The target is an Hpt domain-containing protein from Oligoflexus. Its site is a largely helical surface where nonpolar side chains lie among acidic and polar ones.

Target sequence: MNAPAFDLNPLLEAVSGDRETMSQVISIFISSTRADVDALRDAIAKNDSKAVKSTAHHLKGSLLEMNAKALVTLALKLEQLGAAQQLAEAYPLWQELDVKLRSLVAVLNETEYRRTA

Starting 82-residue minibinder: SIDFDKLEREVENEKDADKLRKIKKNVVISLGDSAEMVSPAFDAILSLVEKTDDPEEMRELLKKFAKVGKYHVEKVEENDRL

The predicted pose of the binder on its target:
């Protein structure tokens, strides 16, 4: 299974190549997006369309910072389902988003910005 | 709301430690009052800015914050268009 495409270069330029800053950005991204994906699952289970819309919108913003276009598309679809109150169709999209985010995080943890023991 | 172009200009040539601390304080207050979304990039830069009292390091981190802020505004606008 291929990890989704992303591009850190524009953000790296914004921080002037600062590796410590990039490490902190990636760490916060990982924890924040995990929290969002879990909150999305809970909102879908509770049939809370407003929470699905707002949480998907927040997640989409974080994914845009990493230029993770495929995940942006999935978050957008979930946001649209929340706005339309059509959550019966949401869970398969959430499952695909969760799998792809886990793949992205695995790749991010292997980058030079994430120290390994 | 923060004018990131103005912020970048203010800090580019600012060497006075007290002025830089005031700019830092105003940035932190402005974000606390802002309806802007919190982002991983903002949180990371603010965390680093909060740790330093060295004027040159503070100036460089505030410059990065301004550049990240302009990047963030671009992404928020893209997010809203989608």
């Amino acid at each position: 299974m291929n990890a989704p495409a992303f591009d850190l270069n524009p953000l790296l330029e914004a921080v002037s190549g600062d590796r410590e800053t990039m490490s902190q950005v990636i760490s916060i991204f990982i924890s924040s997006t995990r929290a969002d994906v879990d909150a999305l699952r809970d909102a879908i289970a509770k049939n809370d369309s407003k929470a699905v819309k707002s949480t998907a919108h927040h997640l989409k913003g974080s994914l845009l910072e990493m230029n993770a276009k495929a995940l942006v598309t999935l978050a957008l679809k979930l946001e649209q389902l929340g706005a339309a109150q059509q959550l019966a169709e949401a869970y398969p999209l959430w499952q695909e988003l969760d799998v792809k985010l886990r793949s992205l995080v695995a790749v991010l943890n292997e980058t030079e910005y994430r120290r390994t023991a | 709301s923060i004018d990131f172009d103005k912020l970048e200009r203010e800090v580019e040539n600012e060497k006075d430690a007290d002025k830089l601390r005031k700019i830092k304080k105003n940035v932190v207050i402005s974000l606390g009052d802002s309806a802007e979304m919190v982002s991983p990039a903002f949180d990371a830069i603010l965390s680093l800015v909060e740790k330093t009292d060295d004027p040159e390091e503070m100036r460089e981190l505030l410059k990065k914050f301004a550049k990240v802020g302009k990047y963030h505004v671009e992404k928020v606008e893209e997010n809203d268009r989608l």

All structures and outcomes described here are model predictions rather than experimental results. Each candidate is compared with its parent, the best design so far.

## Candidate 1

Following the swap of Asp80 to Asn, predicted binding is essentially unaltered. This helix 4 position gains a hydrogen bond to target His57 where it had no steady contact, but to no evident benefit. The parent stays.

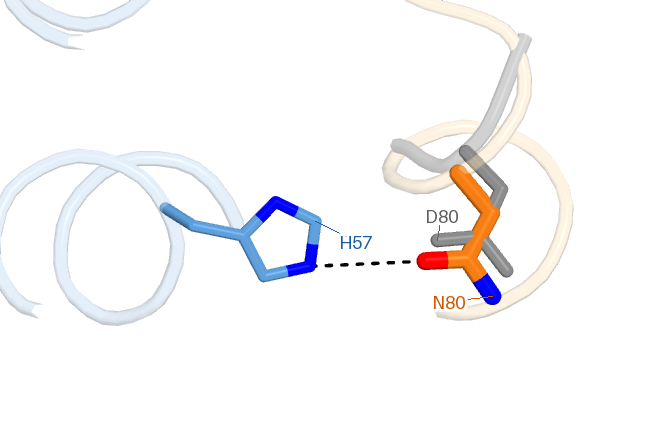
Asp80 to Asn beside target His57, with the old side chain gray, the new orange and target residues blue. Only one of the repeated predictions is pictured each time, with dashes for its possible hydrogen bonds; the text goes by what most predictions agree on, which may be fewer bonds.

## Candidate 2

For Asp43 to Asn, Glu78 to Ile and Asp80 to Thr, the prediction is little change in binding. Residue 43, in helix 3, rests against target Ile28 either way. In helix 4, Ile78 sits more firmly on target Leu64 and Thr80 finds no steady partner, while binder Lys64 leaves target Val15. The swaps are dropped.

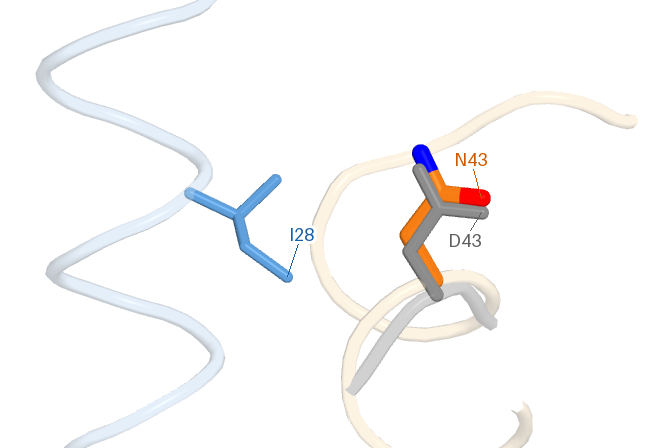
Asp43 to Asn beside target Ile28.

## Candidate 3

Swapping Leu48 to Lys, Glu57 to Lys and Lys64 to Tyr enhances predicted affinity. In helix 3, residue 48 trades contact with target Thr21 for a salt bridge to Glu20. In helix 4, previously unengaged residue 57 pairs with target Asp18. Tyr64 gives up lysine's bridge to Asp18 but still lies against it and target Val15, adding a hydrogen bond to the Val15 backbone. Positive charge plausibly suits this acidic patch, though no swap is isolated. All three are carried forward.

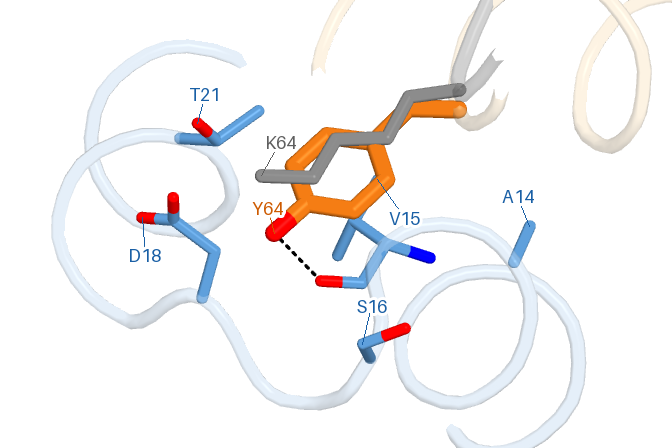
Lys64 to Tyr near target Val15, Ser16 and Asp18.

## Candidate 4

With Glu12 changed to Lys, affinity is expected to stay about the same. Neither side chain at this helix 1 position steadily touches the target, and contact shifts elsewhere have no clear net effect. The parent is retained.

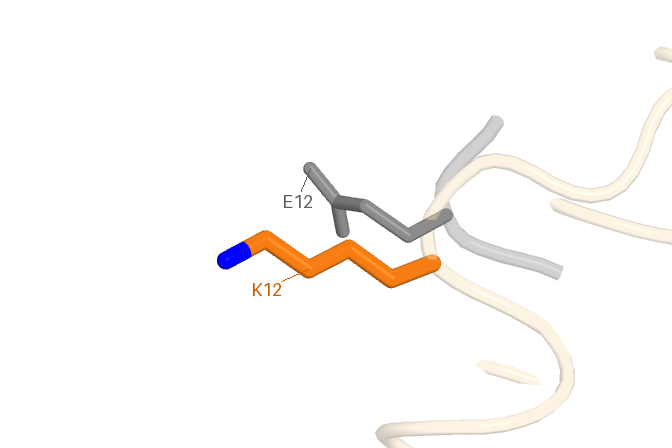
Glu12 to Lys, with no target residue close enough to draw.

## Candidate 5

Following Ala44 to Ser, Tyr64 to Phe and Asn79 to Glu, predicted binding is greatly reduced. In the parent, Ala44 meets target Gln24 and Val25, Tyr64 bonds to the target Val15 backbone, and Asn79 hydrogen-bonds to target His57 and Lys60. The swaps alter polarity or hydrogen bonding at each spot, but the candidate cannot be placed reliably on the target, so the cause is unresolved. None is kept.

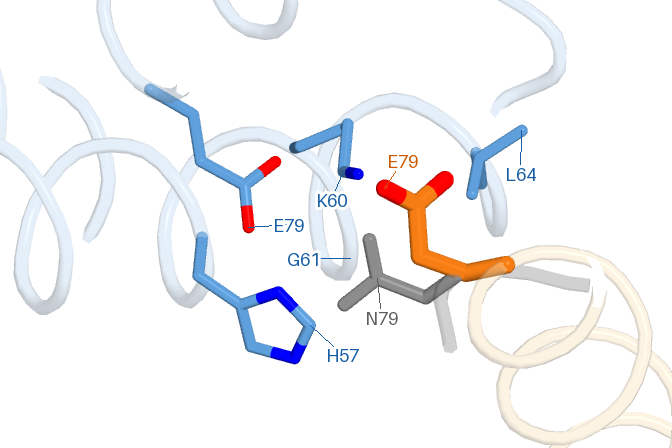
Asn79 to Glu, laid onto the parent's pose, near target His57, Lys60, Gly61 and Leu64.

## Candidate 6

For Val38 to Gly, the prediction is better binding. Valine in this loop has no steady target contact, whereas glycine forms backbone-to-backbone hydrogen bonds with target His58 and Ser62. Binder Met37 also settles against target His57 and Gly61, and binder Pro40 against target Ser62. Glycine's small size and flexibility probably let the loop approach closely. The swap is carried forward.

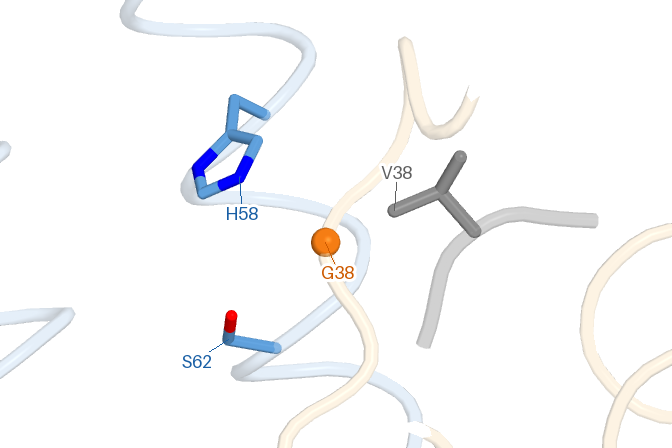
Val38 to Gly beside target His58 and Ser62, with the old binder laid onto the new pose.

## Candidate 7

Swapping Tyr64 to His and Lys75 to Arg reduces predicted affinity. His64 keeps contact with target Val15 and bonds to Ser16, but lacks tyrosine's bonds to Val15 and Asp18. Further along helix 4, Arg75 lies on target Leu64 and Glu65 instead of bonding to Asn67. The binder's Gly38 also loses its bond to target His58. Either swap could be responsible, and both are dropped.

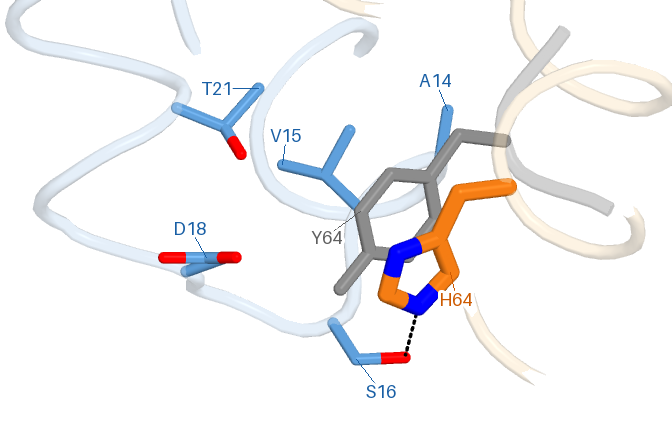
Tyr64 to His near target Val15, Ser16 and Asp18.

## Candidate 8

With Ala44 changed to Pro and Lys75 to Ser, affinity is expected to fall sharply. Pro44 adds target Ile28 to alanine's contacts, but proline lacks an amide hydrogen and may distort helix 3. The shorter Ser75 loses the bond to target Asn67, and binder Gly38 loses its backbone bonds to the target. The parent stays.

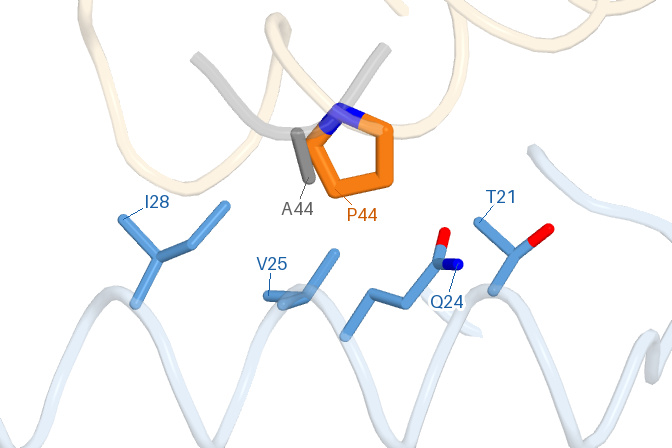
Ala44 to Pro near target Thr21, Gln24, Val25 and Ile28.

## Candidate 9

Following Ala41 to Trp, modelled binding is much weaker. In helix 3, Ala41 touches target Val25 and bonds through its backbone to target Glu65. Tryptophan touches both, plus target Leu11, but that bond disappears, along with loop contacts to target His57, His58 and Gly61. The bulky ring probably props the surfaces apart. Alanine is retained.

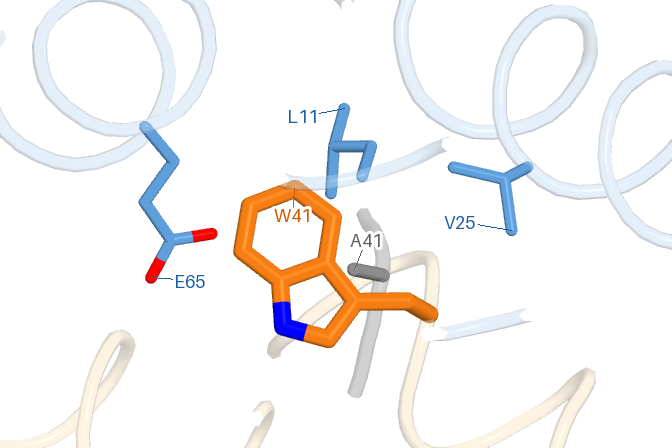
Ala41 to Trp among target Leu11, Val25 and Glu65.

## Candidate 10

For Met37 to Glu with Phe42 to Leu, the prediction is stronger binding. Methionine lies against target His57 and Gly61; glutamate stays against His57 and adds a hydrogen bond to it, a natural pairing of carboxylate and imidazole. Residue 42, in helix 3, only grazes target Glu65 in either form. The new bond is a plausible cause, but Leu42 may contribute. Both are carried forward.

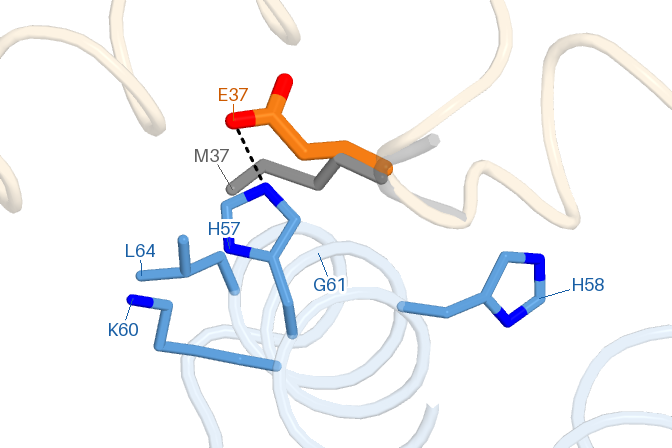
Met37 to Glu near target His57, His58 and Gly61.

## Candidate 11

The Ile45 to Thr swap greatly reduces predicted affinity. Isoleucine in helix 3 only brushes target Val15 and Thr21, and threonine only Thr21, so direct contacts explain little. A smaller, polar residue may unsettle its neighbours: binder Lys48 loses its bridge to target Glu20, and binder Tyr64 its packing against target Asp18. The swap is dropped.

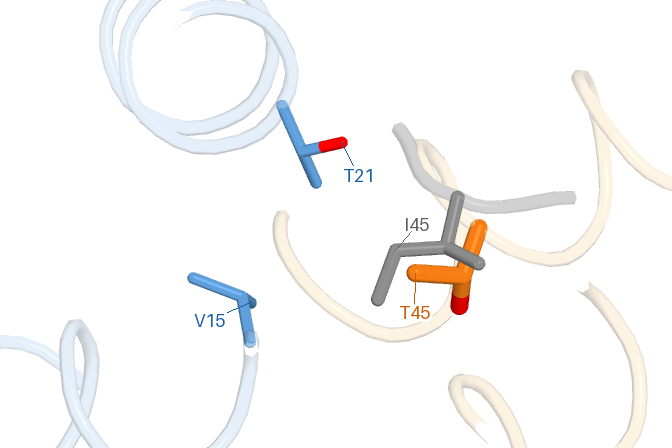
Ile45 to Thr beside target Val15 and Thr21.

## Candidate 12

With Ala44 changed to Leu, affinity is expected to decrease. Leucine keeps contact with target Gln24 and Val25 and reaches Thr21 and Ile28. However, binder Lys48 exchanges its salt bridge to target Glu20 for a hydrogen bond to Gln24, suggesting that the added bulk displaces useful interactions. The parent stays.

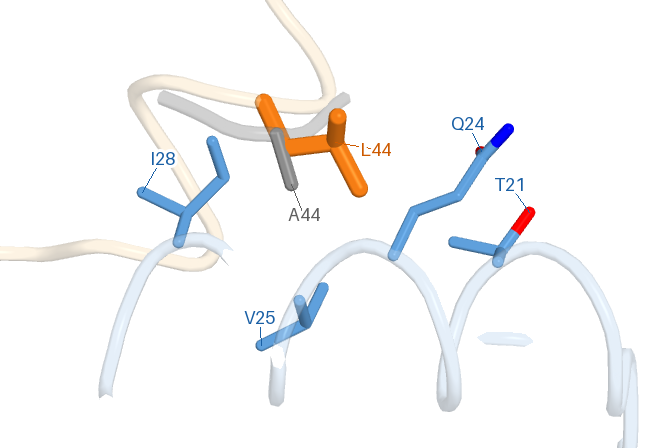
Ala44 to Leu near target Thr21, Gln24, Val25 and Ile28.

## Candidate 13

Following Glu37 to Ala and Ile45 to Met, predicted binding is reduced. Alanine's methyl group cannot hydrogen-bond to target His57, and Met45, like isoleucine, only skims the target. The bridge from binder Lys48 to target Glu20 is again lost. Both swaps may matter, and neither is kept.

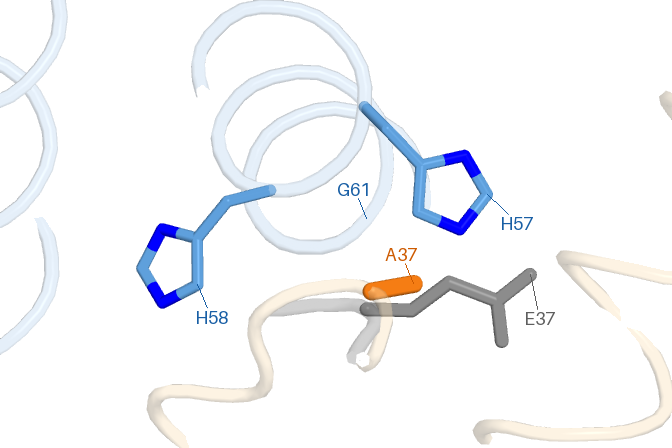
Glu37 to Ala near target His57, His58 and Gly61.

## Candidate 14

For Leu46 to Ile with Tyr64 to Lys, the prediction is roughly unchanged binding. Residue 46, in helix 3, has no steady target partner in either form. Lys64 keeps contact with target Val15 and forms a salt bridge to Asp18, which may compensate for tyrosine's hydrogen bonds. The parent is retained.

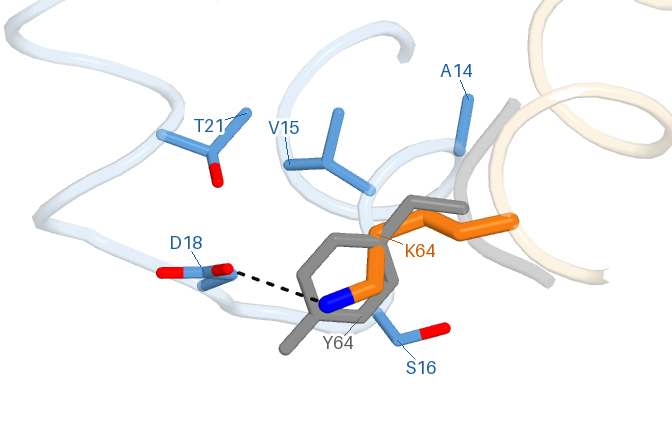
Tyr64 to Lys near target Val15, Ser16 and Asp18.

## Candidate 15

Swapping Ala41 to Leu and Tyr71 to Ile sharply reduces computed affinity. Leu41 loses contact with target Leu11 and the bond to Glu65. In helix 4, Ile71 still covers target Pro10 and Leu11 but, lacking a hydroxyl, forfeits the bonds to Asn67 and the Glu65 backbone. Binder Gly38 also loses its backbone bonds. The swaps' effects cannot be separated, and both are dropped.

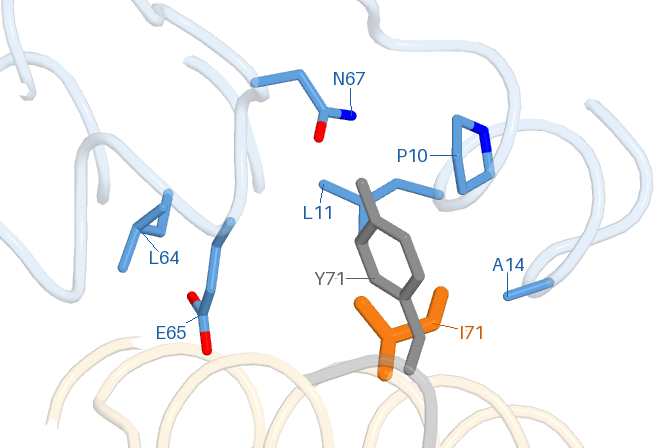
Tyr71 to Ile near target Pro10, Leu11, Glu65 and Asn67.

## Candidate 16

With Ala41 changed to Leu and His72 to Thr, affinity is expected to decrease. Both positions lose hydrogen bonds to target Glu65: Leu41 simply rests against it, and the shorter Thr72 in helix 4 scarcely reaches it. Binder Gly38 loses backbone bonding, as with every larger residue tried at 41, which suggests crowding. The parent stays.

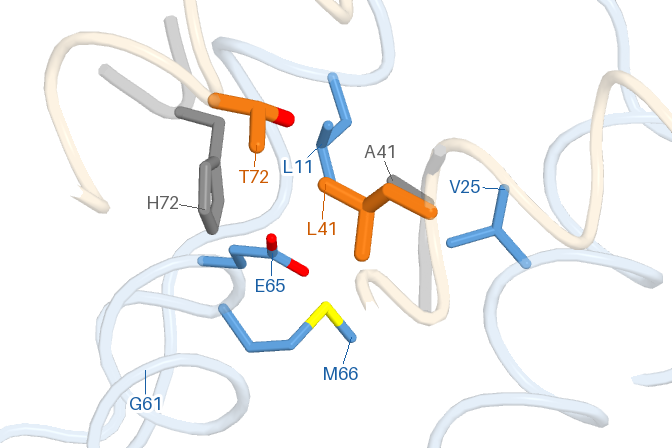
Ala41 to Leu and His72 to Thr near target Leu11, Val25 and Glu65.

## Candidate 17

Following Tyr64 to Arg, predicted binding is reduced. Arginine forms a salt bridge with target Asp18 but loses both packing and hydrogen bonding to Val15. Since lysine engages both residues and is tolerated, positive charge alone seems insufficient here. Tyrosine is retained.

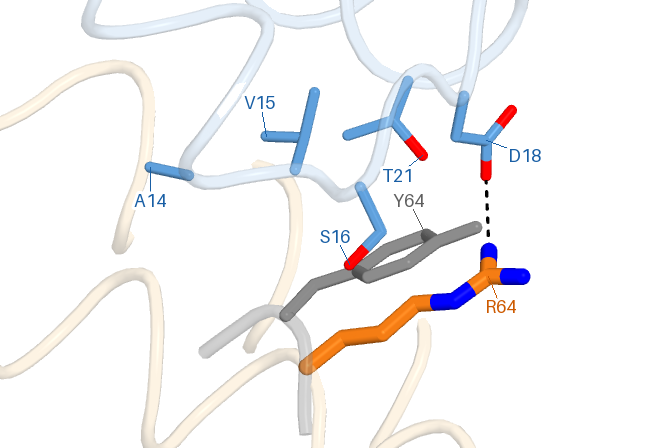
Tyr64 to Arg near target Val15, Ser16 and Asp18.

## Final design

Candidate 10 is the best overall, with far better predicted binding than the start. It carries Met37 to Glu, Val38 to Gly, Phe42 to Leu, Leu48 to Lys, Glu57 to Lys and Lys64 to Tyr.

Final sequence: SIDFDKLEREVENEKDADKLRKIKKNVVISLGDSAEEGSPALDAILSKVEKTDDPEKMRELLKYFAKVGKYHVEKVEENDRL

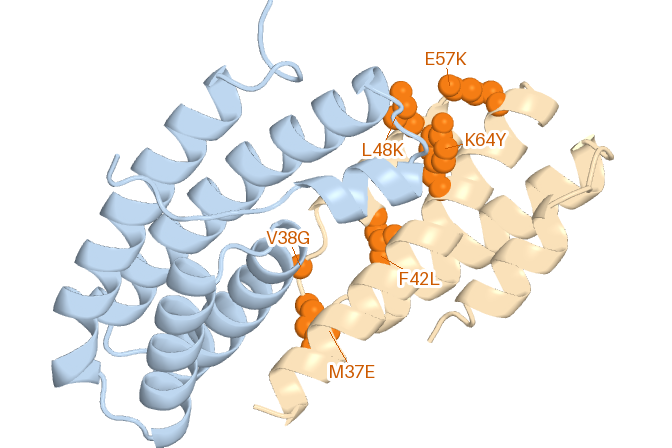
The final complex, with the target pale blue, the binder pale orange and side chains that differ from the start as orange spheres.

## What the target wants

The predictions favor a close-fitting binder loop, with glycine at 38 bonding to the target backbone and, less certainly, glutamate at 37 facing target His57. In helix 3, they favor alanine at 41 and 44, isoleucine at 45, and probably a positive residue at 48 opposite target Glu20. Binder Ser39, bonded to target Glu65, and Pro40, seated on target Ile28 and Phe29, also form the interface but are untested.

In helix 4, the predictions favor a residue at 64 that both lies against target Val15 and bonds to Asp18, as tyrosine and lysine do. Binder Tyr71, His72 and Lys75 supply hydrogen bonds around target Glu65 and Asn67 and appear worth keeping, though the evidence comes from combined swaps.

The changes to avoid are bulk at 41 or 44, threonine at 45, arginine at 64 and probably proline at 44. Added packing tends to lower predicted affinity when it costs the binder its backbone hydrogen bonds or its salt bridge to target Glu20.